# Mutating a nanobody against a DUF1934 protein

The target is a DUF1934 domain-containing protein from Eubacteriales.

Target sequence: MKHLSFKGKISEGSSKTNISHKFTVCDNAKRLVIGFSYYPKEVEAAHSLELIENGLEKYNIESDNPSQFLPINNLLTLSFDENGKYRGACHRHPNEQTIIISDEKSTPGIINKQMEAGEWDAVLNVHFAGCEVEYSIEIEEETL

Starting nanobody, numbered sequentially along the chain: EVQLVESGGGLVQAGGSLRLSCVASGIPLVLFINAWYRQPPGNERDWVATIEDDETEYADSVKGRFTVSRDNAKNTLYLQMNSLEPEDTATYYCWDYIHEIWGQGTLVTVSS

Backbone model:
């Protein structure tokens, strides 16, 4: 049973970027089990307030209480390519997820399809990073 | 208090169009990432489209048919749905990722 681990850091300002993590899936793979996590989920309050206040000024919005919009959350998701073809995406808000890819009972957002051996890509979608974010992608290939 | 209220759903024939609205109160949508999700009958919610700073992203199943937009003056998020198919039948929700708040949803039914 093959196990792979990818870890990294995302800097503030990396919003709207994608980060590739290529790996190989063997001929007899039955499913993939992916543990995905990132931290922190919440941007620290003082910095969150700074981001909110900058946005209010940029758009000329007056607010007597900018802190009412706290907290600001980071948002990272995973999408997958199988041999260069889109296999699906898990646009979910939790910062700790288990994602299943298989022919029949994949996590919602993943395409149910017979597994193909070859080069796969676990693409980290950085929707918003308001601070430094650490992430982990743990991939377990199940065969039988 | 932050509230999101969707409207504009209804019954439409395949090939038709609808425009959904999500009016926000208590939150200026322009400051945050806004999204549309849908929940087909008997299924979980699926992502449809996201907008931030006029940059948009779409699920493959709706790309080219659906357009997300925002009217900052009205604090309203829109989803223009064209070339509707029966598979688009779902309750549609708007979402604010910062507060993790959903609206109550608006039902779209596409008949064949």

None of these binders was made or assayed, so every structure and binding effect is a prediction.

## 1. E52D

What does shortening an acidic CDR2 side chain with E52D do?

It is predicted to boost binding. E52 only packs against the target's K16, whereas D52 forms a salt bridge with it, probably because the shorter chain places the charge better. Although the binder's I33 loses the target's F128 and its H99 loses the target's F69, this mutant becomes the parent sequence.

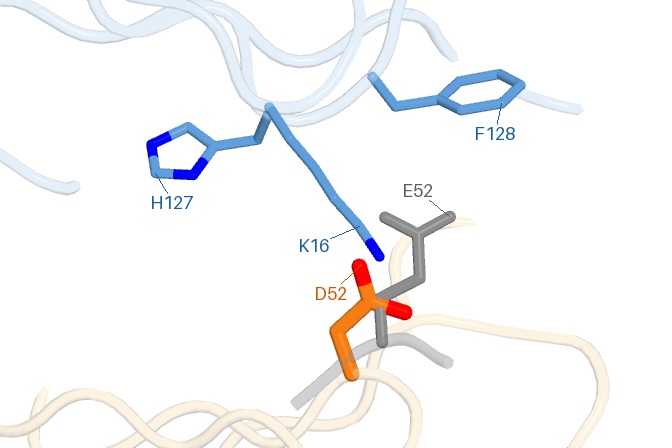
E52D near the target's K16, H127 and F128, with the old side chain gray, the new one orange and target residues blue. Each close-up shows one of several predicted models, with close polar atoms joined by dashes; a bond that most other predictions lack is treated as absent in the text.

## 2. G26D and I98P

How does G26D in CDR1 fare together with I98P in CDR3?

Predicted binding is essentially unchanged, and neither mutation is kept. Position 26 stays marginal, grazing the target's Q68 and F69. Like I98, P98 packs on the target's I72 and hydrogen bonds through its backbone to N73, which may explain why proline is tolerated.

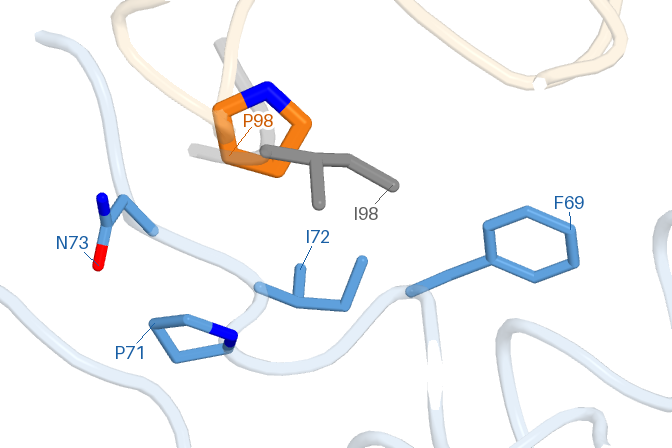
I98P beside the target's F69, P71, I72 and N73.

## 3. I98L

Does moving a side-chain branch with I98L matter?

The mutation is predicted to be harmless, with no clear gain, and the parent sequence stays. Leucine preserves the contacts with the target's I72 and N73, adding packing on F128 and backbone-to-backbone bonding with N73. These extra contacts do not translate into an advantage.

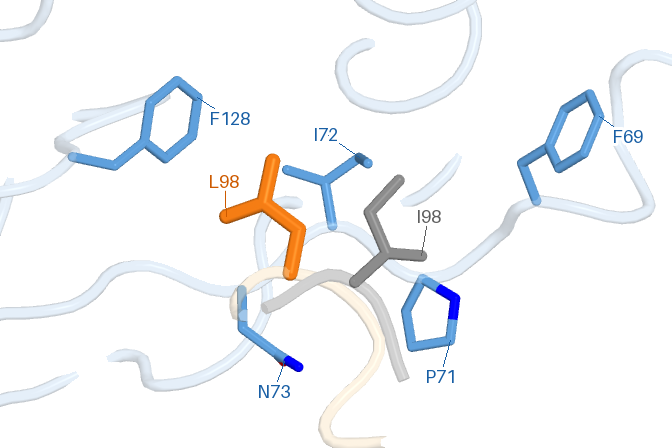
I98L among the target's F69, P71, I72, N73 and F128.

## 4. D52P

What follows from putting proline into CDR2 with D52P?

This mutant comes out behind in the prediction and is dropped. It cannot be placed reliably on the target, so its contacts are unknown. Proline cannot replace the aspartate's salt bridge with the target's K16, and it may also distort the loop.

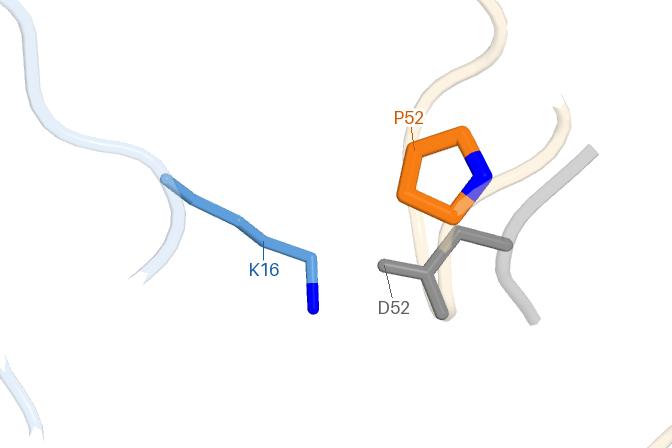
D52P next to the target's K16.

## 5. E100Q

How does neutralizing a CDR3 charge with E100Q play out?

It is predicted to diminish binding and is not kept. E100 only brushes the target's H93, and the mutant's placement is uncertain, so contacts explain little. The charge may matter, since E100 forms a salt bridge with the target's K41 in the I98L mutant.

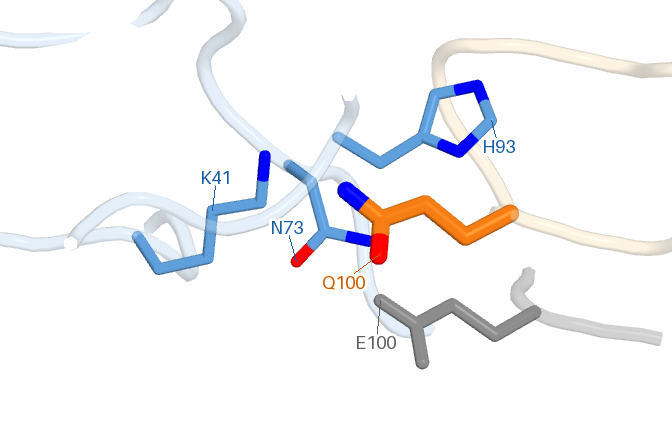
E100Q with the target's K41, N73 and H93.

## 6. Y97E

What happens when Y97E trades an aromatic ring in CDR3 for an acid?

Predicted binding is improved, making this the new parent sequence. Y97 makes only glancing contact with the target's N73 and F128. E97 packs on the target's L75 and H91 and hydrogen bonds to H91 and H93, suggesting that a carboxylate suits these histidine donors. The binder's framework Y37 also gains packing and a hydrogen bond with the target's H93.

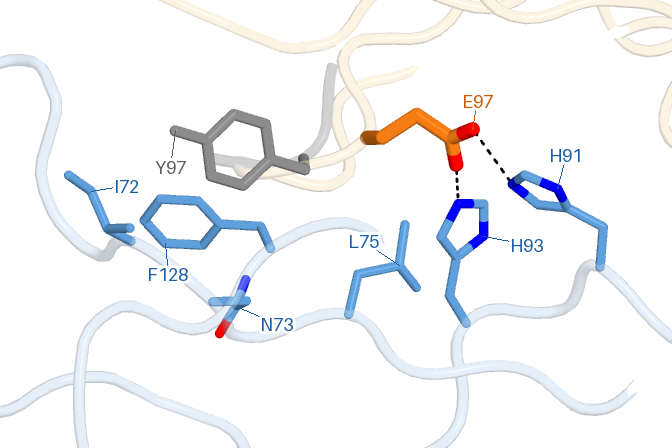
Y97E amid the target's I72, N73, L75, H91, H93 and F128.

## 7. P28V and E100S

What is the effect of pairing P28V in CDR1 with E100S in CDR3?

The pair is predicted to be very harmful and is discarded. In the parent sequence, P28 packs on the target's I61 and F69, while E100 now forms a salt bridge with K41 and rests on H93. No dependable complex emerges for the mutant, and either mutation, or both, could be responsible.

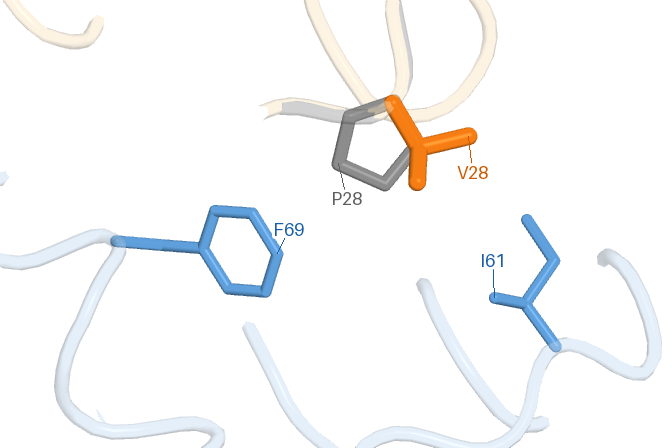
P28V by the target's I61 and F69.

## 8. P28T

How does P28T do on its own?

Predicted binding is reduced, so proline stays. Threonine only skims the target's I61 and F69, where proline packs against both. A rigid, nonpolar ring probably fits this hydrophobic patch better and may hold CDR1 in shape.

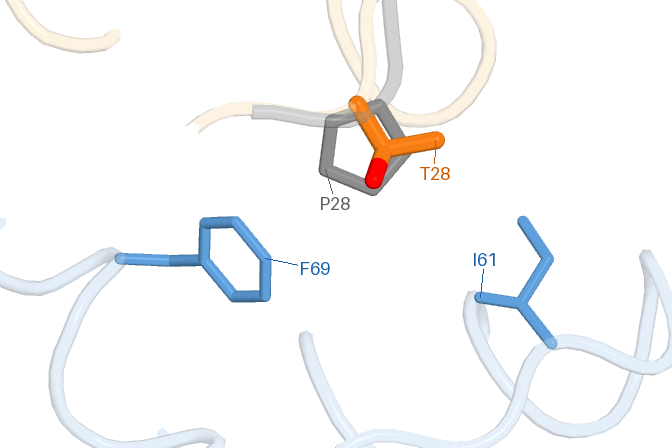
P28T facing the target's I61 and F69.

## 9. N34M and H99A

What comes of combining N34M in CDR1 with H99A in CDR3?

This mutant comes out far ahead in the prediction and becomes the parent sequence. Neither N34 nor M34 steadily touches the target. H99, by now back in contact, packs on the target's F69 and hydrogen bonds to its backbone, whereas A99 just grazes F69, P71 and N73.

Elsewhere, the binder's V2 gains packing on the target's Q68, F32 gains packing on I52, and T50 gains a hydrogen bond to H91. The binder's L31 and Y37 lose the target's I61 and H93, respectively. The benefit may come indirectly from loops settling differently, and neither mutation can be credited alone.

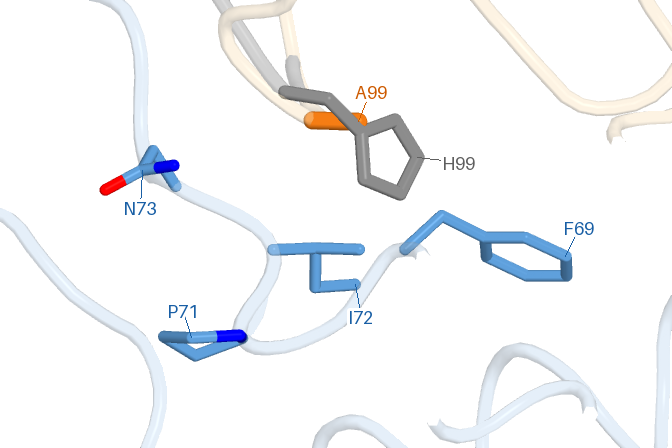
H99A alongside the target's F69, P71, I72 and N73.

## 10. P28W and T50L

How do the larger side chains of P28W in CDR1 and T50L in CDR2 fare?

Together they are predicted to diminish binding sharply, and both are dropped. The mutant has no trustworthy placement. Tryptophan may crowd proline's site on the target's I61 and F69, while leucine lacks the hydroxyl that lets T50 hydrogen bond to the target's H91. Their effects cannot be separated.

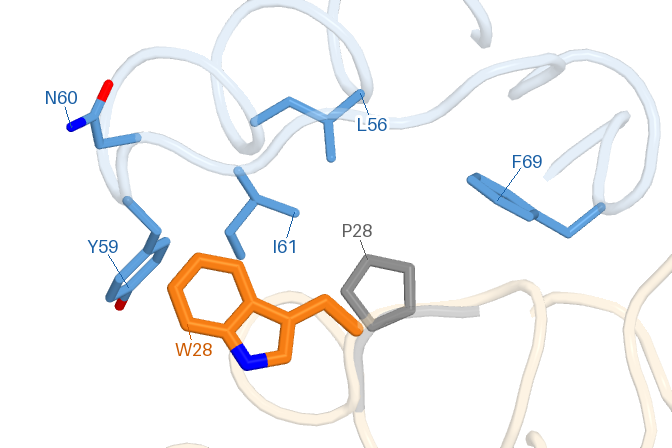
P28W, laid onto the parent sequence's pose, with the target's L56, Y59, N60, I61 and F69.

## 11. I33N

What does making a CDR1 position polar with I33N do?

Predicted binding is greatly reduced, and the parent sequence stands. I33 packs on the target's H127, but the mutant's position on the target is unresolved. Asparagine is similar in size, so the likely cost is the loss of nonpolar surface against the histidine ring.

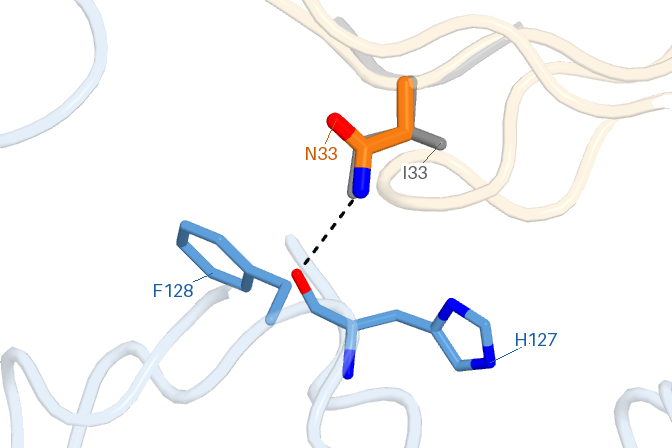
I33N near the target's H127 and F128.

## 12. G26L

Does adding a hydrophobic side chain to CDR1 with G26L make a difference?

The mutant comes out about level in the prediction and is not adopted. Glycine scarcely reaches the target's F69, and leucine only brushes Q68 and F69. As with the earlier aspartate, this position seems too peripheral to contribute much.

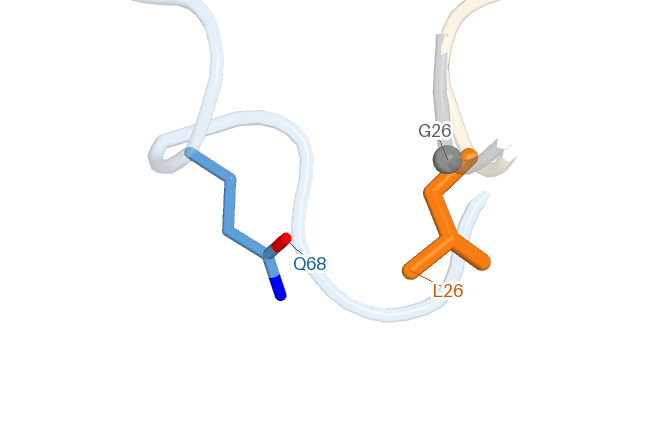
G26L beside the target's Q68.

## 13. E97M and I98R

What results from the neighboring CDR3 mutations E97M and I98R?

They are predicted to be strongly harmful and are not carried forward. M97 packs on the target's F128, giving up the glutamate's packing on L75 and H91 and its hydrogen bond to H91. R98 leaves the target's I72 and F128, packs on F69 and hydrogen bonds to the backbone of Q68 and F69, while retaining a backbone bond to N73. The new contacts apparently fail to replace the old, though the blame cannot be divided.

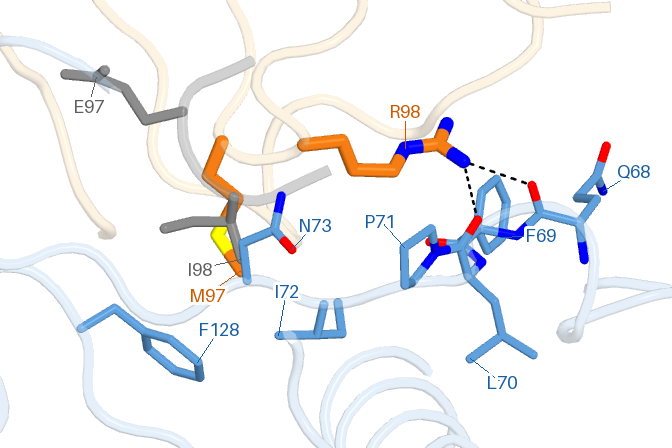
I98R and E97M with the target's Q68, F69, L70, P71, I72, N73 and F128.

## 14. I33V

How does trimming one carbon with I33V turn out?

It is predicted to diminish binding, though less than asparagine does, and I33 stays. Valine hardly reaches the target's H127, on which isoleucine packs. This site appears to need length as well as nonpolar character.

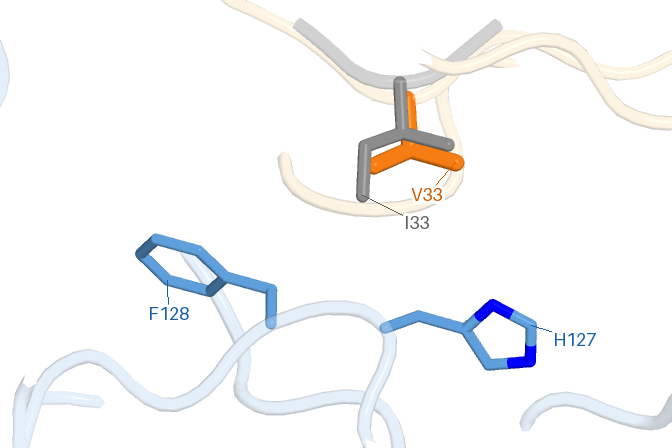
I33V by the target's H127 and F128.

## 15. A99V

What does enlarging a small CDR3 side chain with A99V do?

Predicted binding is about the same, so alanine remains. Valine packs on the target's F69, which alanine merely grazes, but the binder's F32 loses its packing on the target's I52. The gain and loss may cancel.

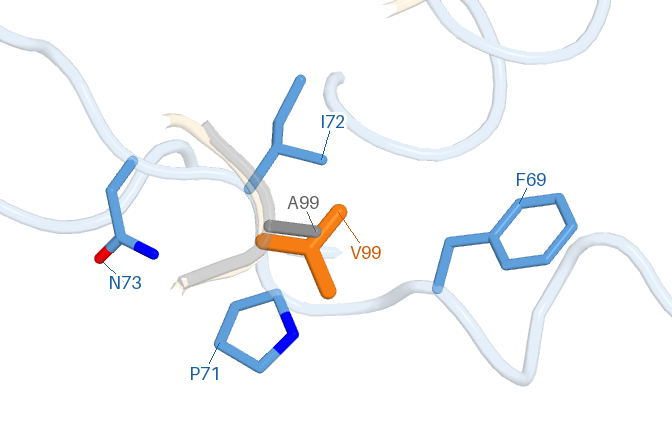
A99V next to the target's F69, P71, I72 and N73.

## 16. D52F

How does an aromatic ring fare in CDR2 with D52F?

The mutation is predicted to be harmful and is dropped. D52 now only lightly touches the target's K16 and H127. Phenylalanine packs on K16, but the binder's I98 loses the target's I72. Since glutamate and proline also trail aspartate, a short acid seems best suited beside this lysine, even without a steady salt bridge.

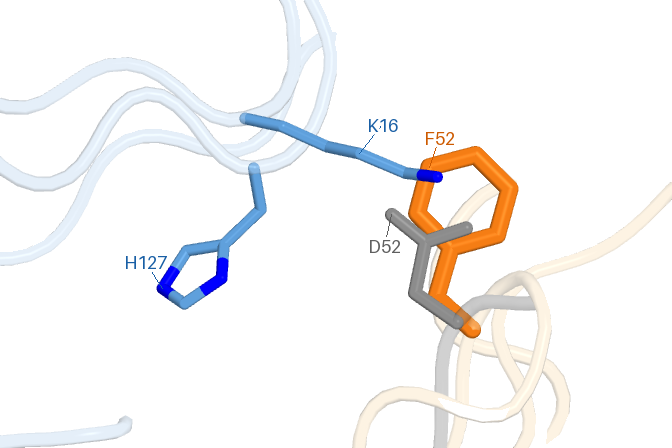
D52F with the target's K16 and H127.

## What the target wants from a binder

The best design carries N34M, E52D, Y97E and H99A, and it comes out far ahead of the starting nanobody in the prediction, with a confidently modelled interface.

Final sequence: EVQLVESGGGLVQAGGSLRLSCVASGIPLVLFIMAWYRQPPGNERDWVATIDDDETEYADSVKGRFTVSRDNAKNTLYLQMNSLEPEDTATYYCWDEIAEIWGQGTLVTVSS

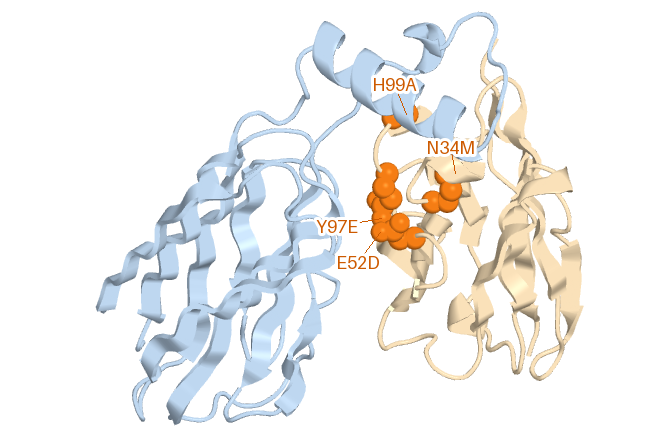
The whole final complex, with the target pale blue, the binder pale orange and side chains that differ from the start shown as orange spheres.

The predictions favor a nonpolar CDR1. The binder's P28, V30, L31 and F32 cover the target's I52, G55, L56, Y59, I61 and F69, while I33 supplies the reach to pack on the target's H127.

They also favor well-placed acids. The binder's E97 hydrogen bonds to the target's H91, as does T50, and E100 pairs with the target's K41. The binder's D52 sits near the target's K16, although neighboring D53 makes the final salt bridge.

At binder position 98, a nonpolar side chain on the target's I72 and a backbone bond to N73 are favored. Position 99 accepts alanine or valine in the presence of M34, and position 26 is permissive.

The predictions argue against replacing P28, shortening I33 or making it polar, and removing the charge at 52 or 100. T50L, E97M and I98R are also suspect, though each appears only in a pair.